Fitting a nanobody to an S24 family peptidase

How can a protein loop cover greasy side chains while also satisfying the charged and polar groups beside them? That is the problem at this site on an S24 family peptidase from Neisseria lisongii, where leucine, isoleucine and aromatic residues lie alongside arginines. Every structure and binding outcome here comes from computation, and none has been measured.

The target sequence is MKQAVFSTPALPVADFCGVSLHTYTLESDCMLPTFHVGDTVGLRPCGGFIGEGVYLLQSLDTGAILLRRVCLSLKGLRLVCDNPIYRDIDLRTEELYRHFRFIGKTALQCRFFEQVEAVQ

The starting nanobody is DVQLVESGGGLVHPGGSLRLSCAASGRTVSRYNMGWFRQAPGKDREFVAAISWNGGSTYYADSVQGRFTISRDNDKNSVYLQMNSLKPEDTAVYYCAAQNFEVVLPASYAYDYWGRGTQVTVSS

A model of the two together, with the target as the first chain:
């Protein structure tokens, strides 16, 4: 394992009906059918679990960014991929915080109905 | 349904090299992130190295960084660990493991399938 401390990612900010949110565009099928590849989520920043819902997380072991549903469980917290081909991760809450940083909780989801070219 | 079989372990002097192989059967592992873990007697199992399913990312424990190289050959349904500059503290049983996630999570709780292990002993 690298000993480097991973910085909190610098996410783009966008304005949605007068609300500025950090954004993240999903690049995997992990949250199908709820989120598709290419969907953009708007995030409210958070430092930990603030209720069941979908969160953007960072692995403190690798720096990898992942989108997961976080639920209460008997053990602590469960990280859920809505796509059932991927397994859940169920950890004691303190153990989860040792391995993952909470970046934000999803507040909205955007999907293009058709492909559009990015404005430079 | 994935069976993982490690090979290539043995006895080697300090400074020597070994190449571990992990052959998968029962199902192709081409969509799995693959990892190597090790366990010395009386110690907890620890992460050694991992490689993403597409080979685009590799990760190493600090204790092996620069000495060990993980690789994969999806045509042979196999994963390898090249171990150079071996030290006595590398002595352990080495396990191959497979993980079905879109990102690599290097902790043992995130791996679904495990091999039986192969012994590596580094001594004078």
């Amino acid at each position: 394992m690298k000993q480097a401390v991973f910085s909190t990612p610098a996410l783009p900010v966008a304005d949605f009906c007068g609300v500025s949110l950090h954004t993240y565009t999903l690049e995997s099928d992990c949250m199908l059918p709820t989120f598709h590849v290419g969907d953009t989520v708007g995030l409210r920043p958070c430092g930990g679990f603030i209720g069941e819902g979908v969160y953007l997380l960072q692995s403190l072991d690798t720096g990898a960014i992942l989108l997961r549903r976080v639920c209460l469980s008997l053990k602590g917290l469960r990280l859920v991929c809505d796509n059932p081909i991927y397994r859940d991760i169920d950890l004691r809450t303190e153990e989860l915080y040792r391995h993952f940083r909470f970046i934000g909780k999803t507040a909205l989801q955007c999907r293009f109905f058709e492909q559009v070219e990015a404005v430079q | 349904d994935v069976q993982l079989v490690e090979s290539g372990g043995g006895l080697v002097h300090p400074g020597g090299s070994l190449r571990l192989s992990c052959a998968a059967s029962g199902r192709t592992v081409s969509r799995y992130n693959m990892g190597w873990f090790r366990q010395a007697p009386g110690k907890d199992r620890e992460f050694v190295a991992a490689i993403s399913w597409n080979g685009g990312s590799t990760y190493y424990a600090d204790s092996v960084q620069g000495r060990f190289t993980i690789s994969r050959d999806n045509d042979k349904n196999s994963v390898y660990l090249q171990m150079n500059s071996l030290k006595p503290e590398d002595t352990a049983v080495y396990y191959c493991a497979a993980q079905n996630f879109e990102v690599v999570l290097p902790a043992s709780y995130a791996y679904d399938y495990w091999g039986r292990g192969t012994q590596v002993t580094v001594s004078s």

Numbering runs sequentially along each chain and follows no antibody scheme. The binder meets the target mainly through its CDR3 loop. Each variant is made from, and compared with, the best design so far, called the template.

Problem. Which way does predicted affinity move with A110->I, in CDR3?

Solution. Sharply downward. The binder's A110 only grazes target R87, whereas isoleucine presses against R87 and I89. Meanwhile, binder L105, P106 and Y109 lose their contacts with target F100, T62 and H99, respectively. The added bulk seems to dislodge the rest of the loop, so the template stays.

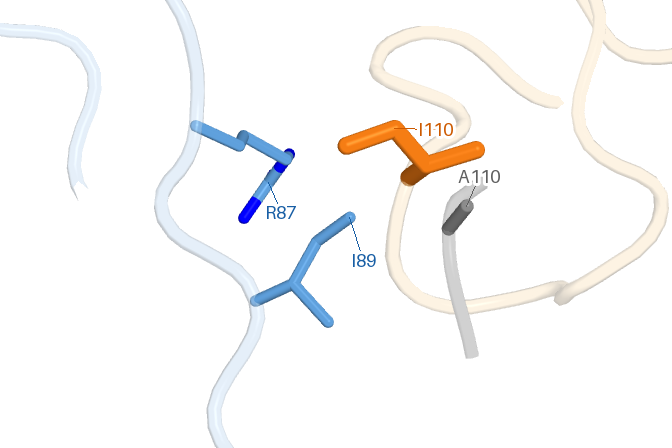
A110->I beside target R87 and I89, with the old side chain gray, the new one orange and target residues blue. Only one of the repeated predictions is pictured each time, with dashes for its possible hydrogen bonds; the description keeps to bonds found in a majority of the models.

Problem. How does F101->L + E102->R + P106->A, all in CDR3, alter modelled recognition of the target?

Solution. Recognition worsens, and the edits are dropped. The binder's F101 rests on target Y86, R87 and I89, while leucine makes only glancing contact. Alanine likewise loosens proline's contact with target M1, D61 and T62. Arginine at 102 gives up the salt bridge to target R68 and brings like charges together. Any of these could contribute.

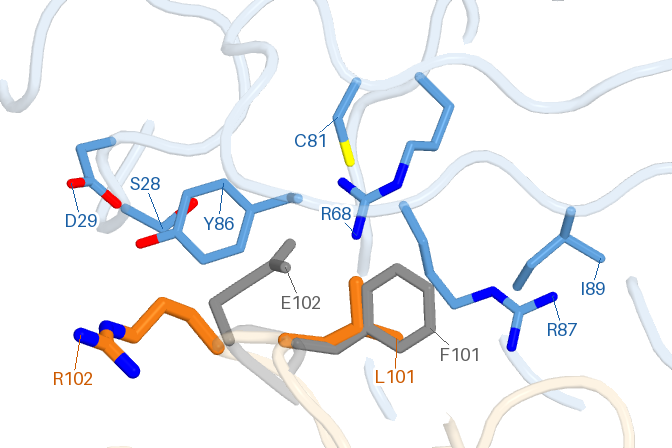
E102->R and F101->L with target S28, R68, Y86, R87 and I89.

Problem. Is R31->N + L105->T + Y111->R expected to increase affinity?

Solution. No, a large decrease is expected, and the template stands. The binder's R31 in CDR1 and Y111 in CDR3 only skim the target, but L105 in CDR3 lies against target F100. Threonine may be too short and polar for that role, though the variant has no reliable pose and the edits cannot be separated.

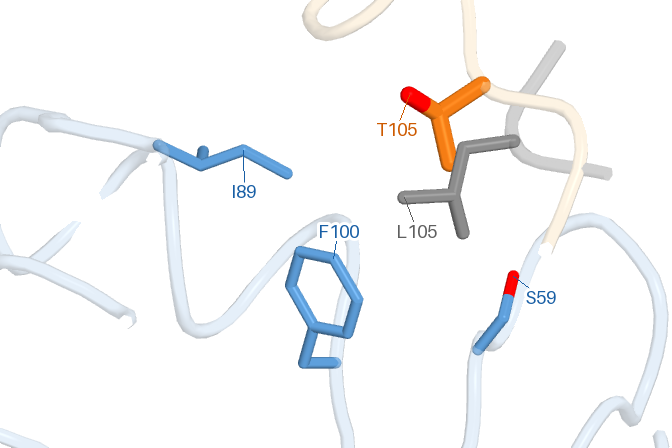
L105->T laid onto the template's pose, near target S59, I89 and F100.

Problem. Where does E102->L + V104->H + P106->W, in CDR3, take predicted affinity?

Solution. Far downward, so the edits are discarded. Leucine cannot keep the salt bridge between binder E102 and target R68, and the other edits put larger rings where the template approaches target T62. No dependable complex emerges to show which matters most.

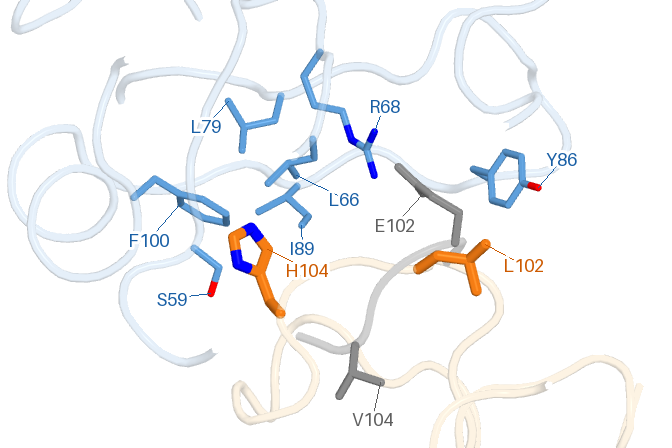
E102->L and V104->H laid onto the template's pose, with target L66, R68 and Y86.

Problem. What does L105->F, in CDR3, do to modelled recognition?

Solution. Recognition becomes much worse, and leucine stays. The binder's L105 contacts F100 on a target helix, but with phenylalanine no convincing pose is found. Since both are hydrophobic, the position probably depends on size and shape as well.

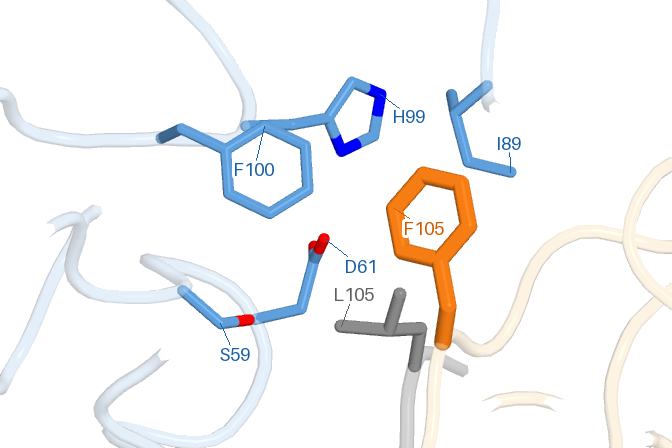
L105->F near target I89, H99 and F100.

Problem. Should N100->R + E102->Y + A110->E, in CDR3, raise predicted affinity?

Solution. No, a steep fall is predicted, and none is kept. In the template, binder N100 hydrogen-bonds to the backbone of target I85, E102 pairs with target R68, and A110 sits lightly by target R87. The variant alters charge and adds bulk at each position, but its pose is too uncertain to single out a cause.

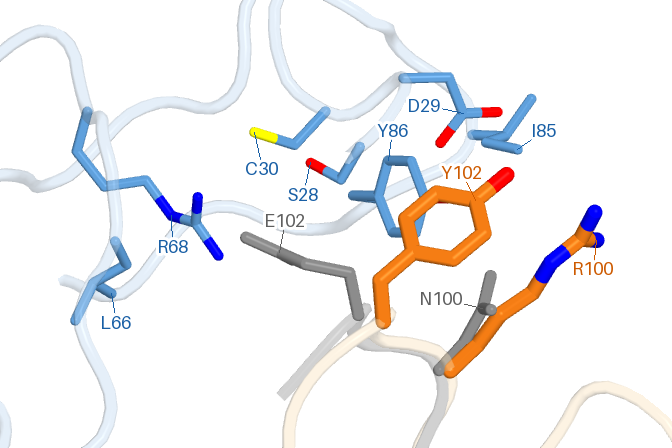
E102->Y and N100->R laid onto the template's pose, with target R68, I85 and Y86.

Problem. In which direction does computed affinity move with V104->H alone?

Solution. Strongly downward, so valine remains. This CDR3 residue hardly reaches target T62, yet histidine leaves the binder without a reliable pose. The contacts do not explain this, although valine may help shape the loop.

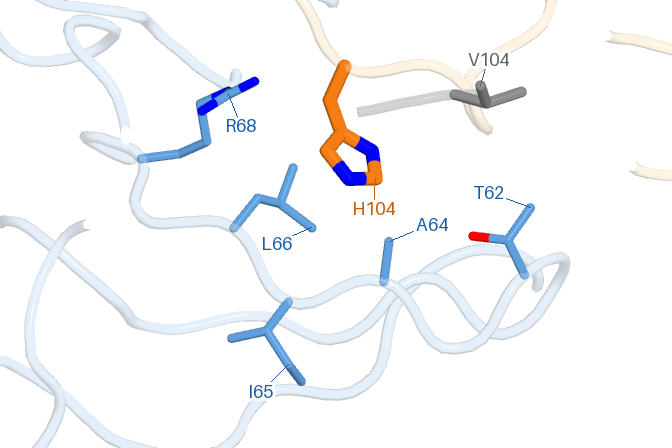
V104->H laid onto the template's pose, near target T62, A64 and L66.

Problem. How does Y109->S, in CDR3, change predicted recognition?

Solution. Recognition worsens, and serine is not adopted. The binder's tyrosine covers target I89, L91 and H99. Serine leaves that patch and hydrogen-bonds to target E95, while the pose shifts and binder N100 loses its bond to target I85. The new polar contact apparently cannot replace the ring.

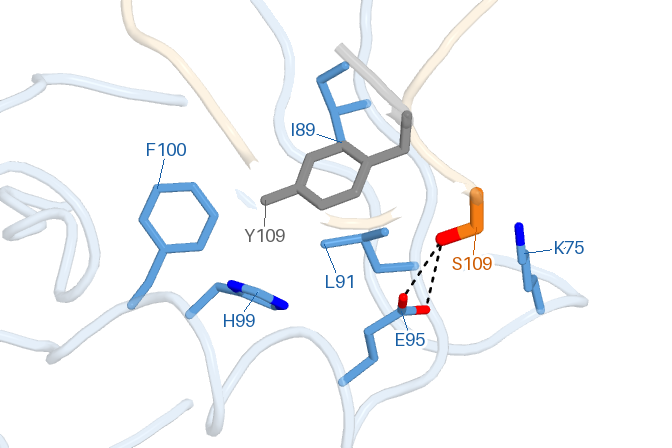
Y109->S with target I89, L91, E95 and H99.

Problem. Is Y109->F, at the same position, expected to increase affinity?

Solution. Yes, an increase is expected, and this variant becomes the template. Phenylalanine keeps the contacts with target I89, L91 and H99, although the residue's backbone hydrogen bond to target R87 disappears. Taken with the serine result, this suggests that the largely greasy patch suits a ring with no hydroxyl to accommodate.

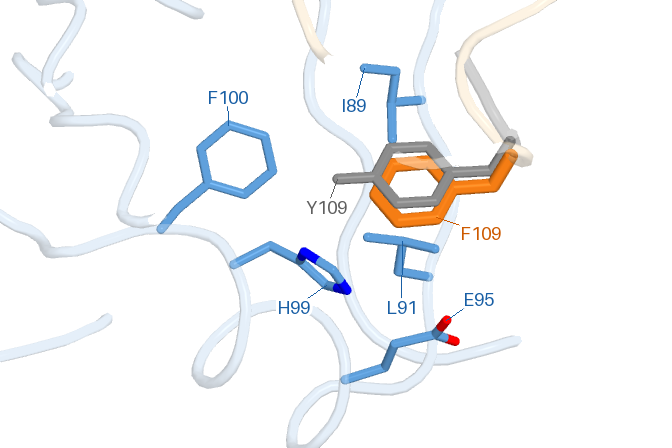
Y109->F with target I89, L91, H99 and F100.

Problem. Which way does F101->Q, in CDR3, move predicted affinity?

Solution. Upward, and the edit joins the template. The binder's phenylalanine leans on target R87 and I89. Glutamine still touches I89 and adds hydrogen bonds to target R68 and the R87 backbone. Binder N100 also gains a backbone-to-backbone bond with R87, while binder D112 loses its salt bridge to that residue. An amide seems to satisfy polar groups that a hydrocarbon can only cover.

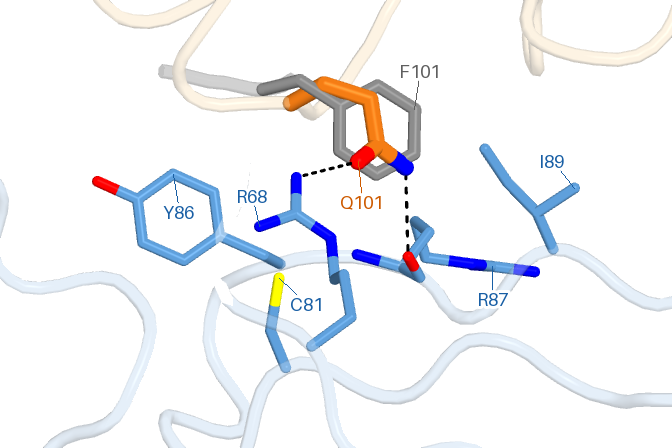
F101->Q with target R68, Y86, R87 and I89.

Problem. How does Q101->G then affect modelled recognition?

Solution. Recognition worsens, so glutamine stays. Glycine merely brushes target Y86, and the hydrogen bonds from binder 100 and 101 to target R87 vanish, along with glutamine's bond to R68. Binder D112 and F109 regain their bonds to R87, but apparently these do not compensate.

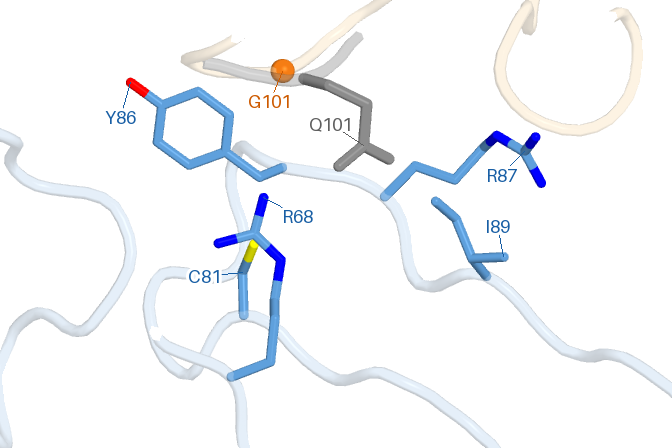
Q101->G with target R68, Y86, R87 and I89.

Problem. Is higher affinity expected from E102->D + P106->L + A107->P, in CDR3?

Solution. Yes, a rise is expected, and all three enter the template. The shorter acid at binder 102 keeps the salt bridge to target R68 and adds a hydrogen bond to target S28. L106 takes over proline's contacts with target D61 and T62. P107 settles against target D61 and H99, which alanine scarcely reaches, and may stiffen the loop. The credit belongs to the combination.

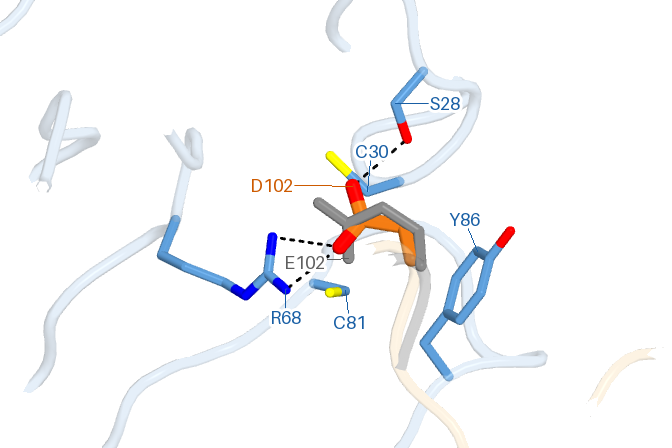
E102->D with target S28, C30, R68 and Y86.

Problem. Where does predicted affinity go with T28->S, in the binder's CDR1?

Solution. It stays about level, and the template is retained. Neither side chain makes lasting contact with the target, so losing a methyl group here probably matters little.

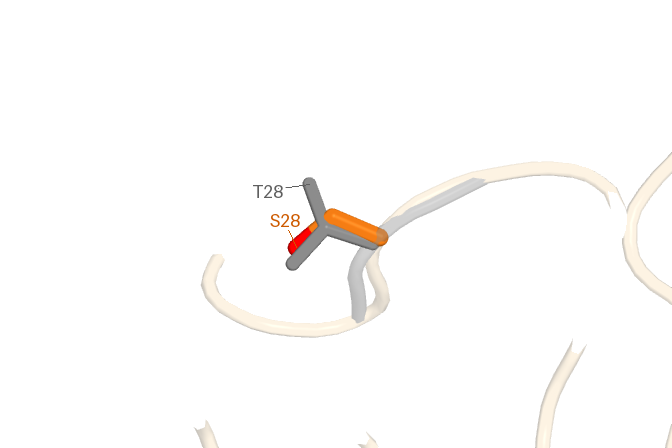
T28->S, with no target residue close enough to draw.

Problem. How does D102->N + F109->I + A110->M, in CDR3, alter computed recognition?

Solution. Recognition worsens greatly, and the edits are set aside. The binder loses the charge that pairs with target R68 and the ring that spans target I89, L91, E95, H99 and F100. It also gains bulk at 110, next to target I89. Each is a plausible cause, but no trustworthy pose is available to distinguish them.

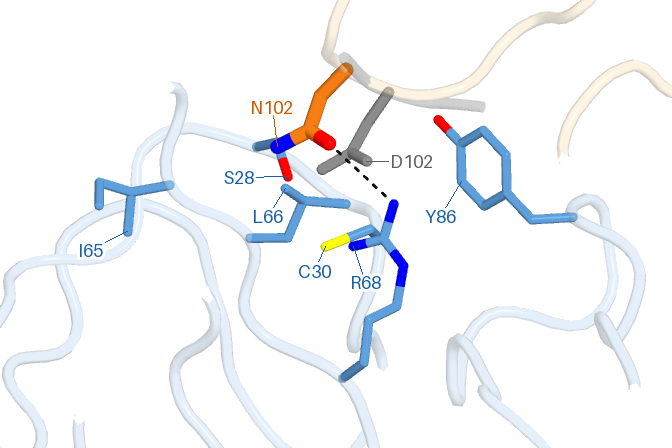
D102->N with target S28, C30, R68 and Y86.

Problem. Is L106->I, in CDR3, expected to increase affinity?

Solution. No, little change is expected, and leucine stays. Both isomers rest on target D61 and T62. Binder V103 loses contact with target L66, but the branching at 106 seems to make little difference overall.

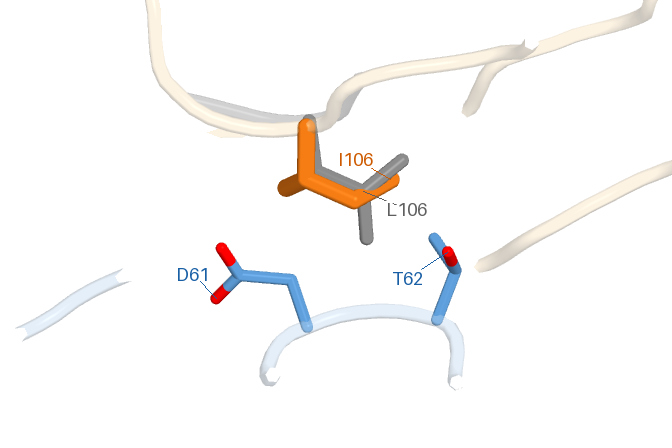
L106->I with target D61 and T62.

The best design carries F101->Q + E102->D + P106->L + A107->P + Y109->F. It has a confidently modelled interface and is predicted to bind far better than the start.

Its sequence is DVQLVESGGGLVHPGGSLRLSCAASGRTVSRYNMGWFRQAPGKDREFVAAISWNGGSTYYADSVQGRFTISRDNDKNSVYLQMNSLKPEDTAVYYCAAQNQDVVLLPSFAYDYWGRGTQVTVSS

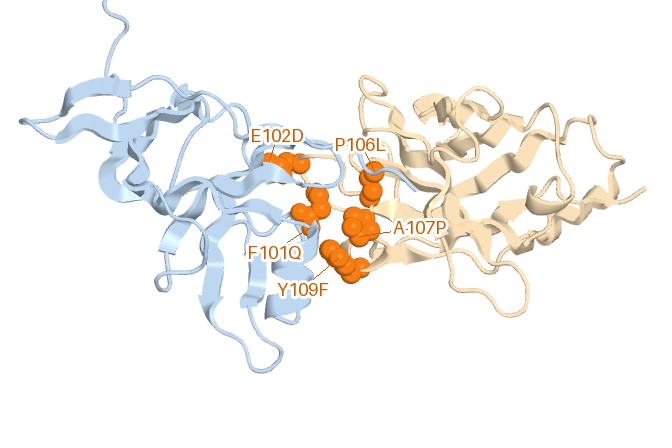
The final complex, with the target pale blue, the binder pale orange and the changed side chains as orange spheres.

What does this target want from a binder? The predictions favor a CDR3 with a polar stretch followed by a hydrophobic one. In the polar stretch, binder N100 and Q101 hydrogen-bond to the target backbone at I85 and R87, while Q101 and an acid at 102 engage target R68. In the hydrophobic stretch, leucine at 105 meets target F100, and phenylalanine at 109 covers target I89, L91 and H99. Leucine or isoleucine serves at 106, with proline at 107 in the best combination.

The predictions disfavor histidine at binder 104, phenylalanine at 105, isoleucine at 110, and cutting 101 down to glycine or 109 to serine. Every variant that removes the acid at 102 or enlarges A110 also fares worse, though mostly alongside other edits, so both features are worth preserving.